Researcher: The target is GTPase activating protein homolog 4 (mgp4) from Dictyostelium discoideum.

Target sequence: IPIEEIMFKQKSKFPNLDIPYILVLLVNLIKKLDNGMGMKTEGIFRIPGHTSEVNALKKLINEQGEYQFPPDLYSIHPIASLLKLWLREMPQPLIPNYVYDKSLECQSIEEFIVFFKFLPASNQKIITYLAGFLNELVQPDNVVTSKMNLDNVAMVFAPSFLRCDSQDMILANVDREKTLVKLIIEGYLKLS

Starting nanobody, numbered sequentially: EVQLVESGGGLVQPGGSLRLSCAASGFTFDDFAMGWFRQAPGQEREFVAYITWDSGATDYSDSAKGRFTISRDNAKNTVYLQMNSLKPEDTGVYFCAAAHDYYTRGDFYDHWGQGTQVTVSS

Computed backbone of the complex, before any changes:
């Protein structure tokens, strides 16, 4: 469902929350599970959660509209998989297609910011939130155990930020998409 | 030019085995997760298995678990599907596919092979 519809539906319960509650829920679960060690999980965001568990979570989200996840039913990998999947299944990508080509030309976060500031407010807030989380995820204290460095994280999250509309350009743009996501993660403080 | 070319299909009796191969070219194979999908006549393409880019993780459909094994050899740019204990319901065209991440939804995969026919029949 569209971001705007999600924000409308959640407003009565979460009037001060600027981004979809499900994103906050999943990120917080990742940070708090395993006695606060969730972001250190080896292969986080690379190793898939069991498909049945991810599908059960997705079905719960689709059926209830506003979500309370039972905390004792979930491990890190299904939650991490669901976060990526939720972003991938949005009707529109976080970086809208009308700036896709210009975004791939960026060689610095400053160049990205030129058009970032004109994106819809919801997109700006979600991108900033995720970039901050991903920046924390790739800190050396986490990477030494997780084995998920900046390059790895940018690679697996590129489909969550961008979608290529041209089948002819998908291959040509793979490394460029990854490079852009790396810039966003590294420069996230400048987004706010 | 991106190409995924499946091979190893054929006619086999119930209980038999086949090993499918998918040779990839025209892209950086090591950056992609690989999947196998199948399509029976008159049915939608369905997920069979995927494997991550570094062979670190795999998953399977319920119908494939315990019988099929996906593997990859990044030095040869090839992904494999070992199919054991084959049943008539495994009959169909098997496709390999590539994407930046692991997915069970076929519409999230960027590149597809032409398919190889597997027929399980007495």
């Amino acid at each position: 469902i569209p971001i705007e519809e999600i924000m409308f539906k959640q407003k009565s319960k979460f009037p001060n929350l600027d981004i979809p509650y499900i994103l906050v829920l999943l990120v917080n679960l990742i940070k708090k599970l395993d006695n606060g060690m969730g972001m250190k999980t080896e292969g986080i965001f690379r190793i898939p959660g069991h498909t049945s568990e991810v599908n059960a979570l997705k079905k719960l989200i689709n059926e209830q509209g506003e979500y309370q996840f039972p905390p004792d039913l979930y491990s890190i990998h299904p939650i991490a998989s669901l976060l990526k999947l939720w972003l991938r299944e949005m009707p529109q990508p976080l970086i809208p297609n009308y700036v896709y080509d210009k975004s791939l030309e960026c060689q610095s976060i400053e160049e990205f910011i030129v058009f970032f500031k004109f994106l819809p407010a919801s997109n700006q807030k979600i991108i900033t939130y995720l970039a901050g989380f991903l920046n924390e995820l790739v800190q050396p204290d986490n990477v030494v155990t997780s084995k998920m460095n900046l390059d790895n994280v940018a690679m697996v999250f590129a489909p969550s930020f961008l979608r290529c509309d041209s089948q002819d350009m998908i291959l040509a743009n793979v490394d460029r998409e990854k490079t852009l996501v790396k810039l966003i993660i590294e420069g996230y403080l400048k987004l706010s | 030019e991106v190409q995924l070319v499946e091979s190893g299909g054929g006619l086999v009796q119930p209980g038999g085995s086949l090993r499918l191969s998918c040779a990839a070219s025209g892209f950086t194979f090591d950056d992609f997760a690989m999947g196998w999908f199948r399509q029976a006549p008159g049915q939608e393409r369905e997920f069979v298995a995927y494997i991550t880019w570094d062979s670190g993780a795999t998953d399977y459909s319920d119908s494939a678990k315990g019988r099929f094994t996906i593997s990859r050899d990044n030095a040869k740019n090839t992904v494999y599907l070992q199919m054991n204990s084959l049943k008539p319901e495994d009959t169909g065209v098997y496709f390999c596919a590539a994407a930046h991440d692991y997915y069970t939804r076929g519409d999230f995969y960027d590149h597809w092979g032409q398919g190889t026919q597997v027929t399980v029949s007495s």

Modeller: All structures and effects on binding here are computed, not measured.

Researcher: The first trial is D59L in CDR2, where the aspartate hydrogen-bonds to the backbone and side chain of target T51. Is the swap predicted to make the association less stable?

Modeller: Yes, the modelled association is less stable, so the starting design remains the parent. The variant has no reliable pose, but leucine's side chain cannot form those hydrogen bonds, which likely explains the loss.

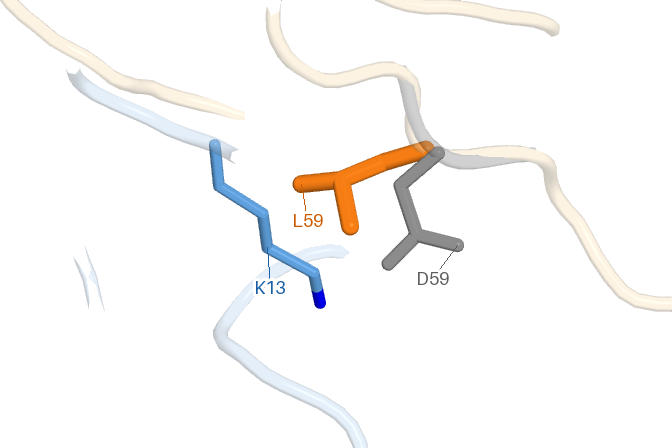
D59L near target K13, with the old binder overlaid on the new pose, the old side chain gray, the new one orange and the target blue. The close-ups each come from a single predicted structure, whose polar contacts are dashed; some don't hold up in repeat predictions, and the text doesn't count them.

Researcher: In CDR3, H111 rests against target I170. Does H111P increase predicted binding, decrease it or leave it unchanged?

Modeller: It probably decreases it, and the parent stays. The pose is uncertain, though proline may restrict the backbone at the loop's end.

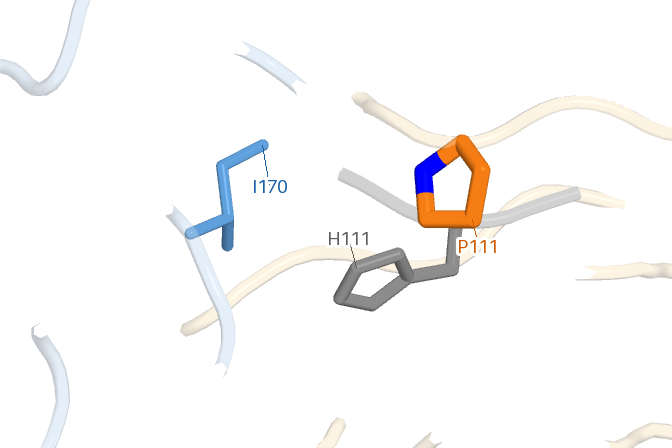
H111P with target I170.

Researcher: At that same contact with I170, is H111Y expected to bind worse than the parent?

Modeller: No, it is predicted to bind better and becomes the parent. Tyrosine reaches both target I170 and L171, although binder D31 loses contact with target M155. The larger ring plausibly covers more of this hydrophobic helix surface.

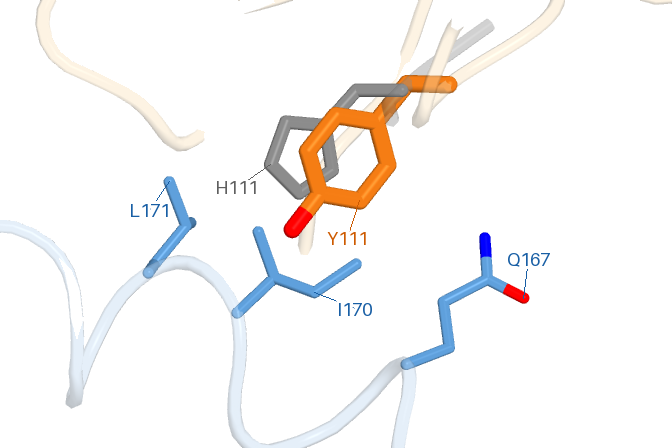
H111Y with target Q167, I170 and L171.

Researcher: Next door, binder D110 touches target I170 and has a backbone hydrogen bond with Q167. Does D110W strengthen modelled binding?

Modeller: No, predicted binding gets far weaker, so aspartate stays. No trustworthy pose emerges; tryptophan may simply be too bulky here.

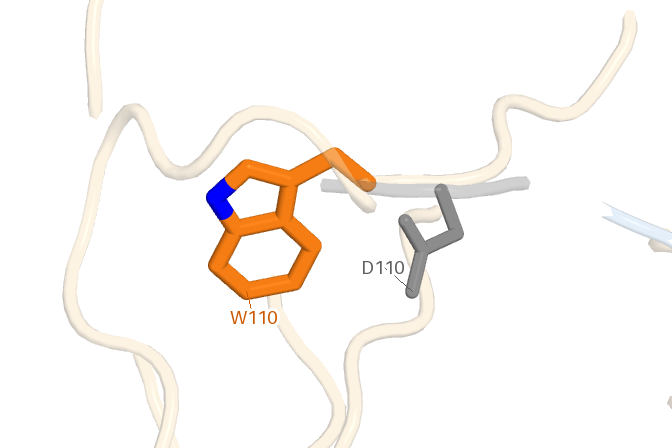
D110W, with the old binder overlaid on the new pose.

Researcher: D110N replaces that same aspartate with its amide. How does it rank against the parent?

Modeller: Slightly below in predicted binding, so it is dropped. The contacts with target Q167 and I170 persist and don't explain the difference. Both swaps together suggest that size matters here, with a small preference for negative charge.

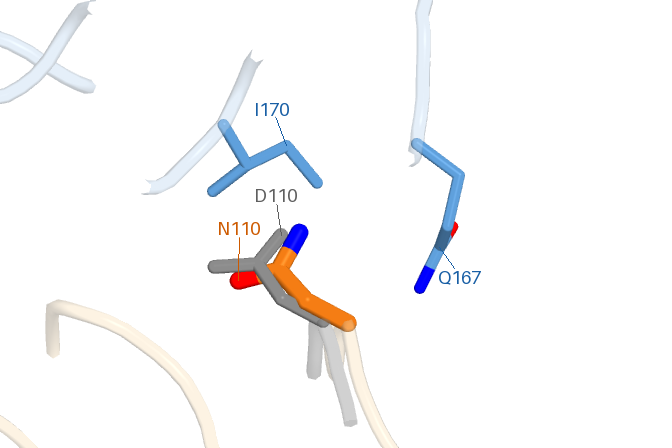
D110N with target Q167 and I170.

Researcher: A57 in CDR2 lies against target P48, and H100 in CDR3 against target V174. Does A57E/H100R destabilize the modelled complex?

Modeller: No, the predicted association becomes far more stable, and both swaps carry forward. R100 keeps the V174 contact and adds a salt bridge to target E177, while E57 touches target I47 as well as P48. Binder Y102 also settles against target S81. Arginine seems suited to lying along a hydrophobic residue while reaching an acidic one, but neither swap can be credited alone.

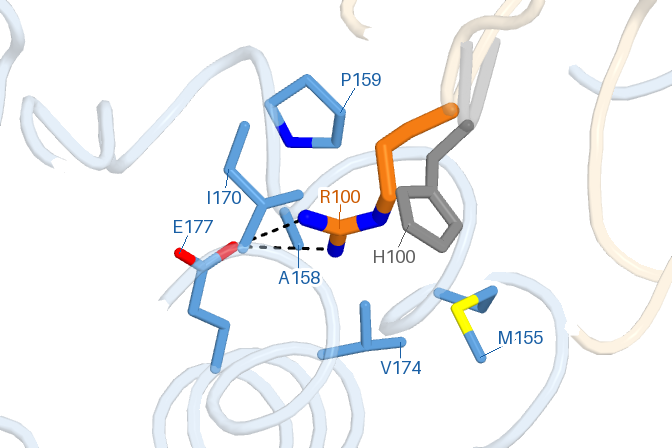
H100R with target M155, A158, P159, I170, V174 and E177.

Researcher: S55 in CDR2 has no lasting contact with the target. How would you classify the computed effect of S55E on binding?

Modeller: Greatly decreased in the prediction, so serine stays. Without a dependable pose, contacts offer no explanation. Another acid beside binder D54 and E57 might disturb the loop.

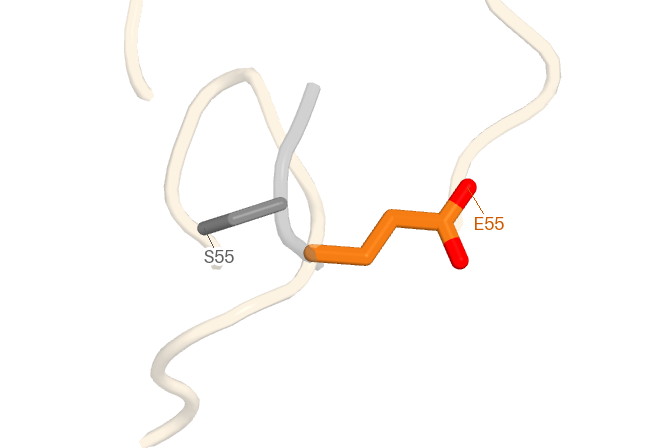
S55E, with the old binder overlaid on the new pose.

Researcher: Binder E57 lies along target I47 and P48. Is E57M a worse predicted binder than the parent?

Modeller: Yes, it is worse, and glutamate is kept. Methionine touches the same residues and binder F108 gains contact with target L85. However, binder D54 loses its salt bridge to target R46, and Y102 no longer nestles against target S81. Glutamate may help hold the surrounding interface in place.

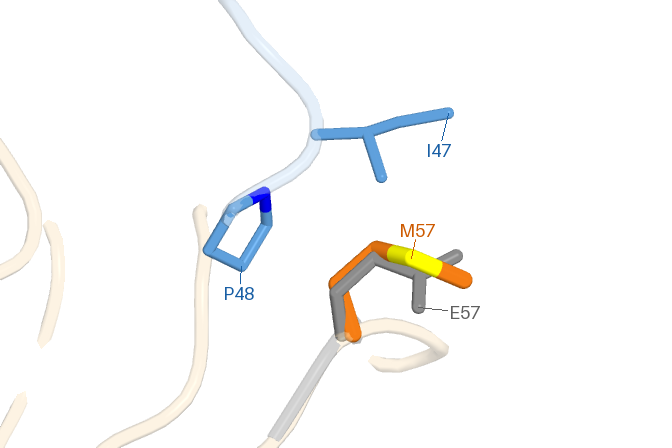
E57M with target I47 and P48.

Researcher: Also in CDR2, W53 presses against target R46 and V156, while E57 meets I47 and P48. Does W53F/E57A strengthen predicted binding?

Modeller: No, computed binding gets far weaker, and neither swap is kept. The pose is unresolved. Shrinking both side chains may leave this target loop poorly covered, but their effects can't be separated.

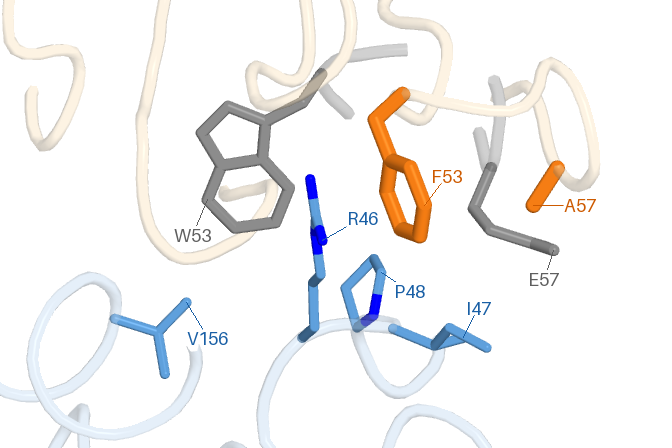
W53F/E57A with target R46, I47, P48 and V156.

Researcher: In CDR1, F32 contacts target L171. Where does F32W rank against the parent?

Modeller: Above it in predicted binding, making this the new parent. Tryptophan still contacts L171, so no new partner accounts for the gain. Its broader ring may cover the leucine more fully.

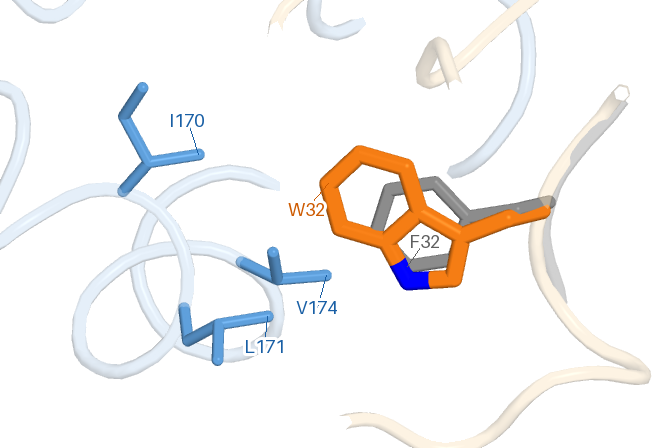
F32W with target I170, L171 and V174.

Researcher: Binder Y111 spans target I170 and L171. Is Y111M expected to make the association less stable?

Modeller: Yes, predicted stability falls, so tyrosine stays. Methionine only grazes L171. Binder W32 gains target V174 and R100 gains target M155, but R100's salt bridge to E177 disappears. Of the residues tried at 111, tyrosine's large, flat ring seems to fit this helix best.

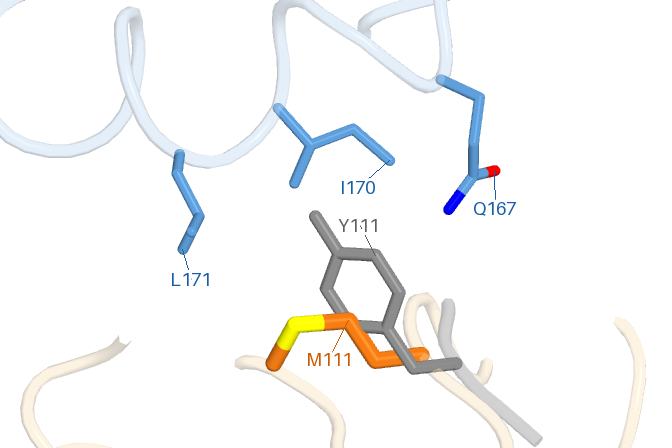
Y111M with target Q167, I170 and L171.

Researcher: G26 in CDR1 just brushes target L171. With G26M, is modelled binding increased, decreased or unchanged?

Modeller: Essentially unchanged, and the parent is retained. Methionine finds no steady partner on the target. Binder Y111 trades packing against L171 for a hydrogen bond to its backbone, and E57 loses target I47. Position 26 appears peripheral.

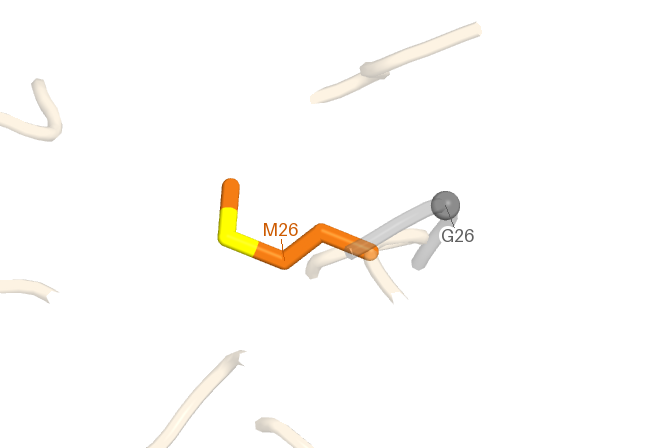
Close-up of G26M.

Researcher: Y103 in CDR3 leans on target R88. Is Y103D predicted to bind worse than the parent?

Modeller: Yes, far worse, so it is dropped. Aspartate only skims target L85 and R88. Binder D101 gains a salt bridge to R88, while R100 and R105 pick up target M155 and L85, respectively. Yet binder V2 and W32 lose L171, and Y102 loses its hydrogen bond to target K84. A ring lying along the arginine apparently supports the interface better than a short side chain of opposite charge.

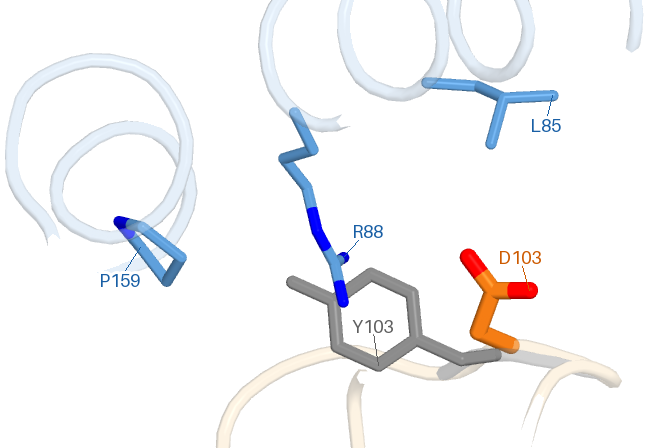
Y103D with target L85, R88 and P159.

Researcher: Binder W32 sits against target L171. Does W32S strengthen computed binding?

Modeller: No, predicted binding gets far weaker, and tryptophan stays. There is no reliable pose, but the order of tryptophan, phenylalanine, then serine suggests that this spot rewards a large hydrophobic surface.

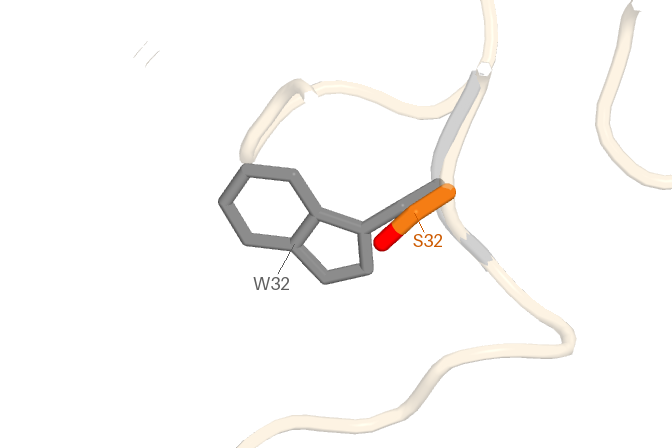
W32S, with the old binder overlaid on the new pose.

Researcher: Which design ranks highest overall?

Modeller: The one carrying F32W/A57E/H100R/H111Y. It has a confidently modelled interface and is predicted to bind far better than the start.

Final sequence: EVQLVESGGGLVQPGGSLRLSCAASGFTFDDWAMGWFRQAPGQEREFVAYITWDSGETDYSDSAKGRFTISRDNAKNTVYLQMNSLKPEDTGVYFCAAARDYYTRGDFYDYWGQGTQVTVSS

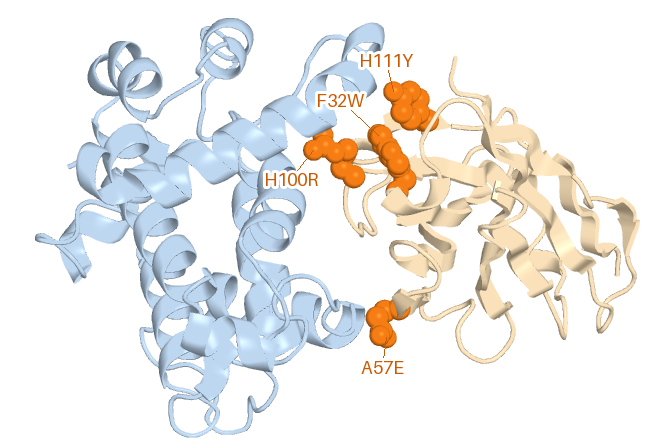
The final complex, with the target pale blue, the binder pale orange and side chains that differ from the start as orange spheres.

Researcher: What does this target want from a binder?

Modeller: The predictions favor large aromatics against the hydrophobic helix bearing target I170 and L171: tryptophan at binder 32 and tyrosine at 111, beside a compact D110. They also favor R100 and E57 as a pair, the arginine reaching target V174 and E177 and the glutamate lying along I47 and P48.

On that target loop, binder Y50, T52 and Y102 surround P48, and W53 and D54 engage R46. Nearby, binder 59 appears to need a hydrogen-bonding side chain for target T51. On the charged helix, binder Y103 and F108 lay rings against target R88, while D101 and R105 pair with target K84 and E89. Of these, only 59 and 103 are varied alone, so the other roles rest mainly on modelled contacts.

The predictions disfavor giving up the rings at 32, 103 or 111, adding bulk at 110, and shrinking 53 and 57 together. They also argue against glutamate at 55, methionine at 57 and leucine at 59.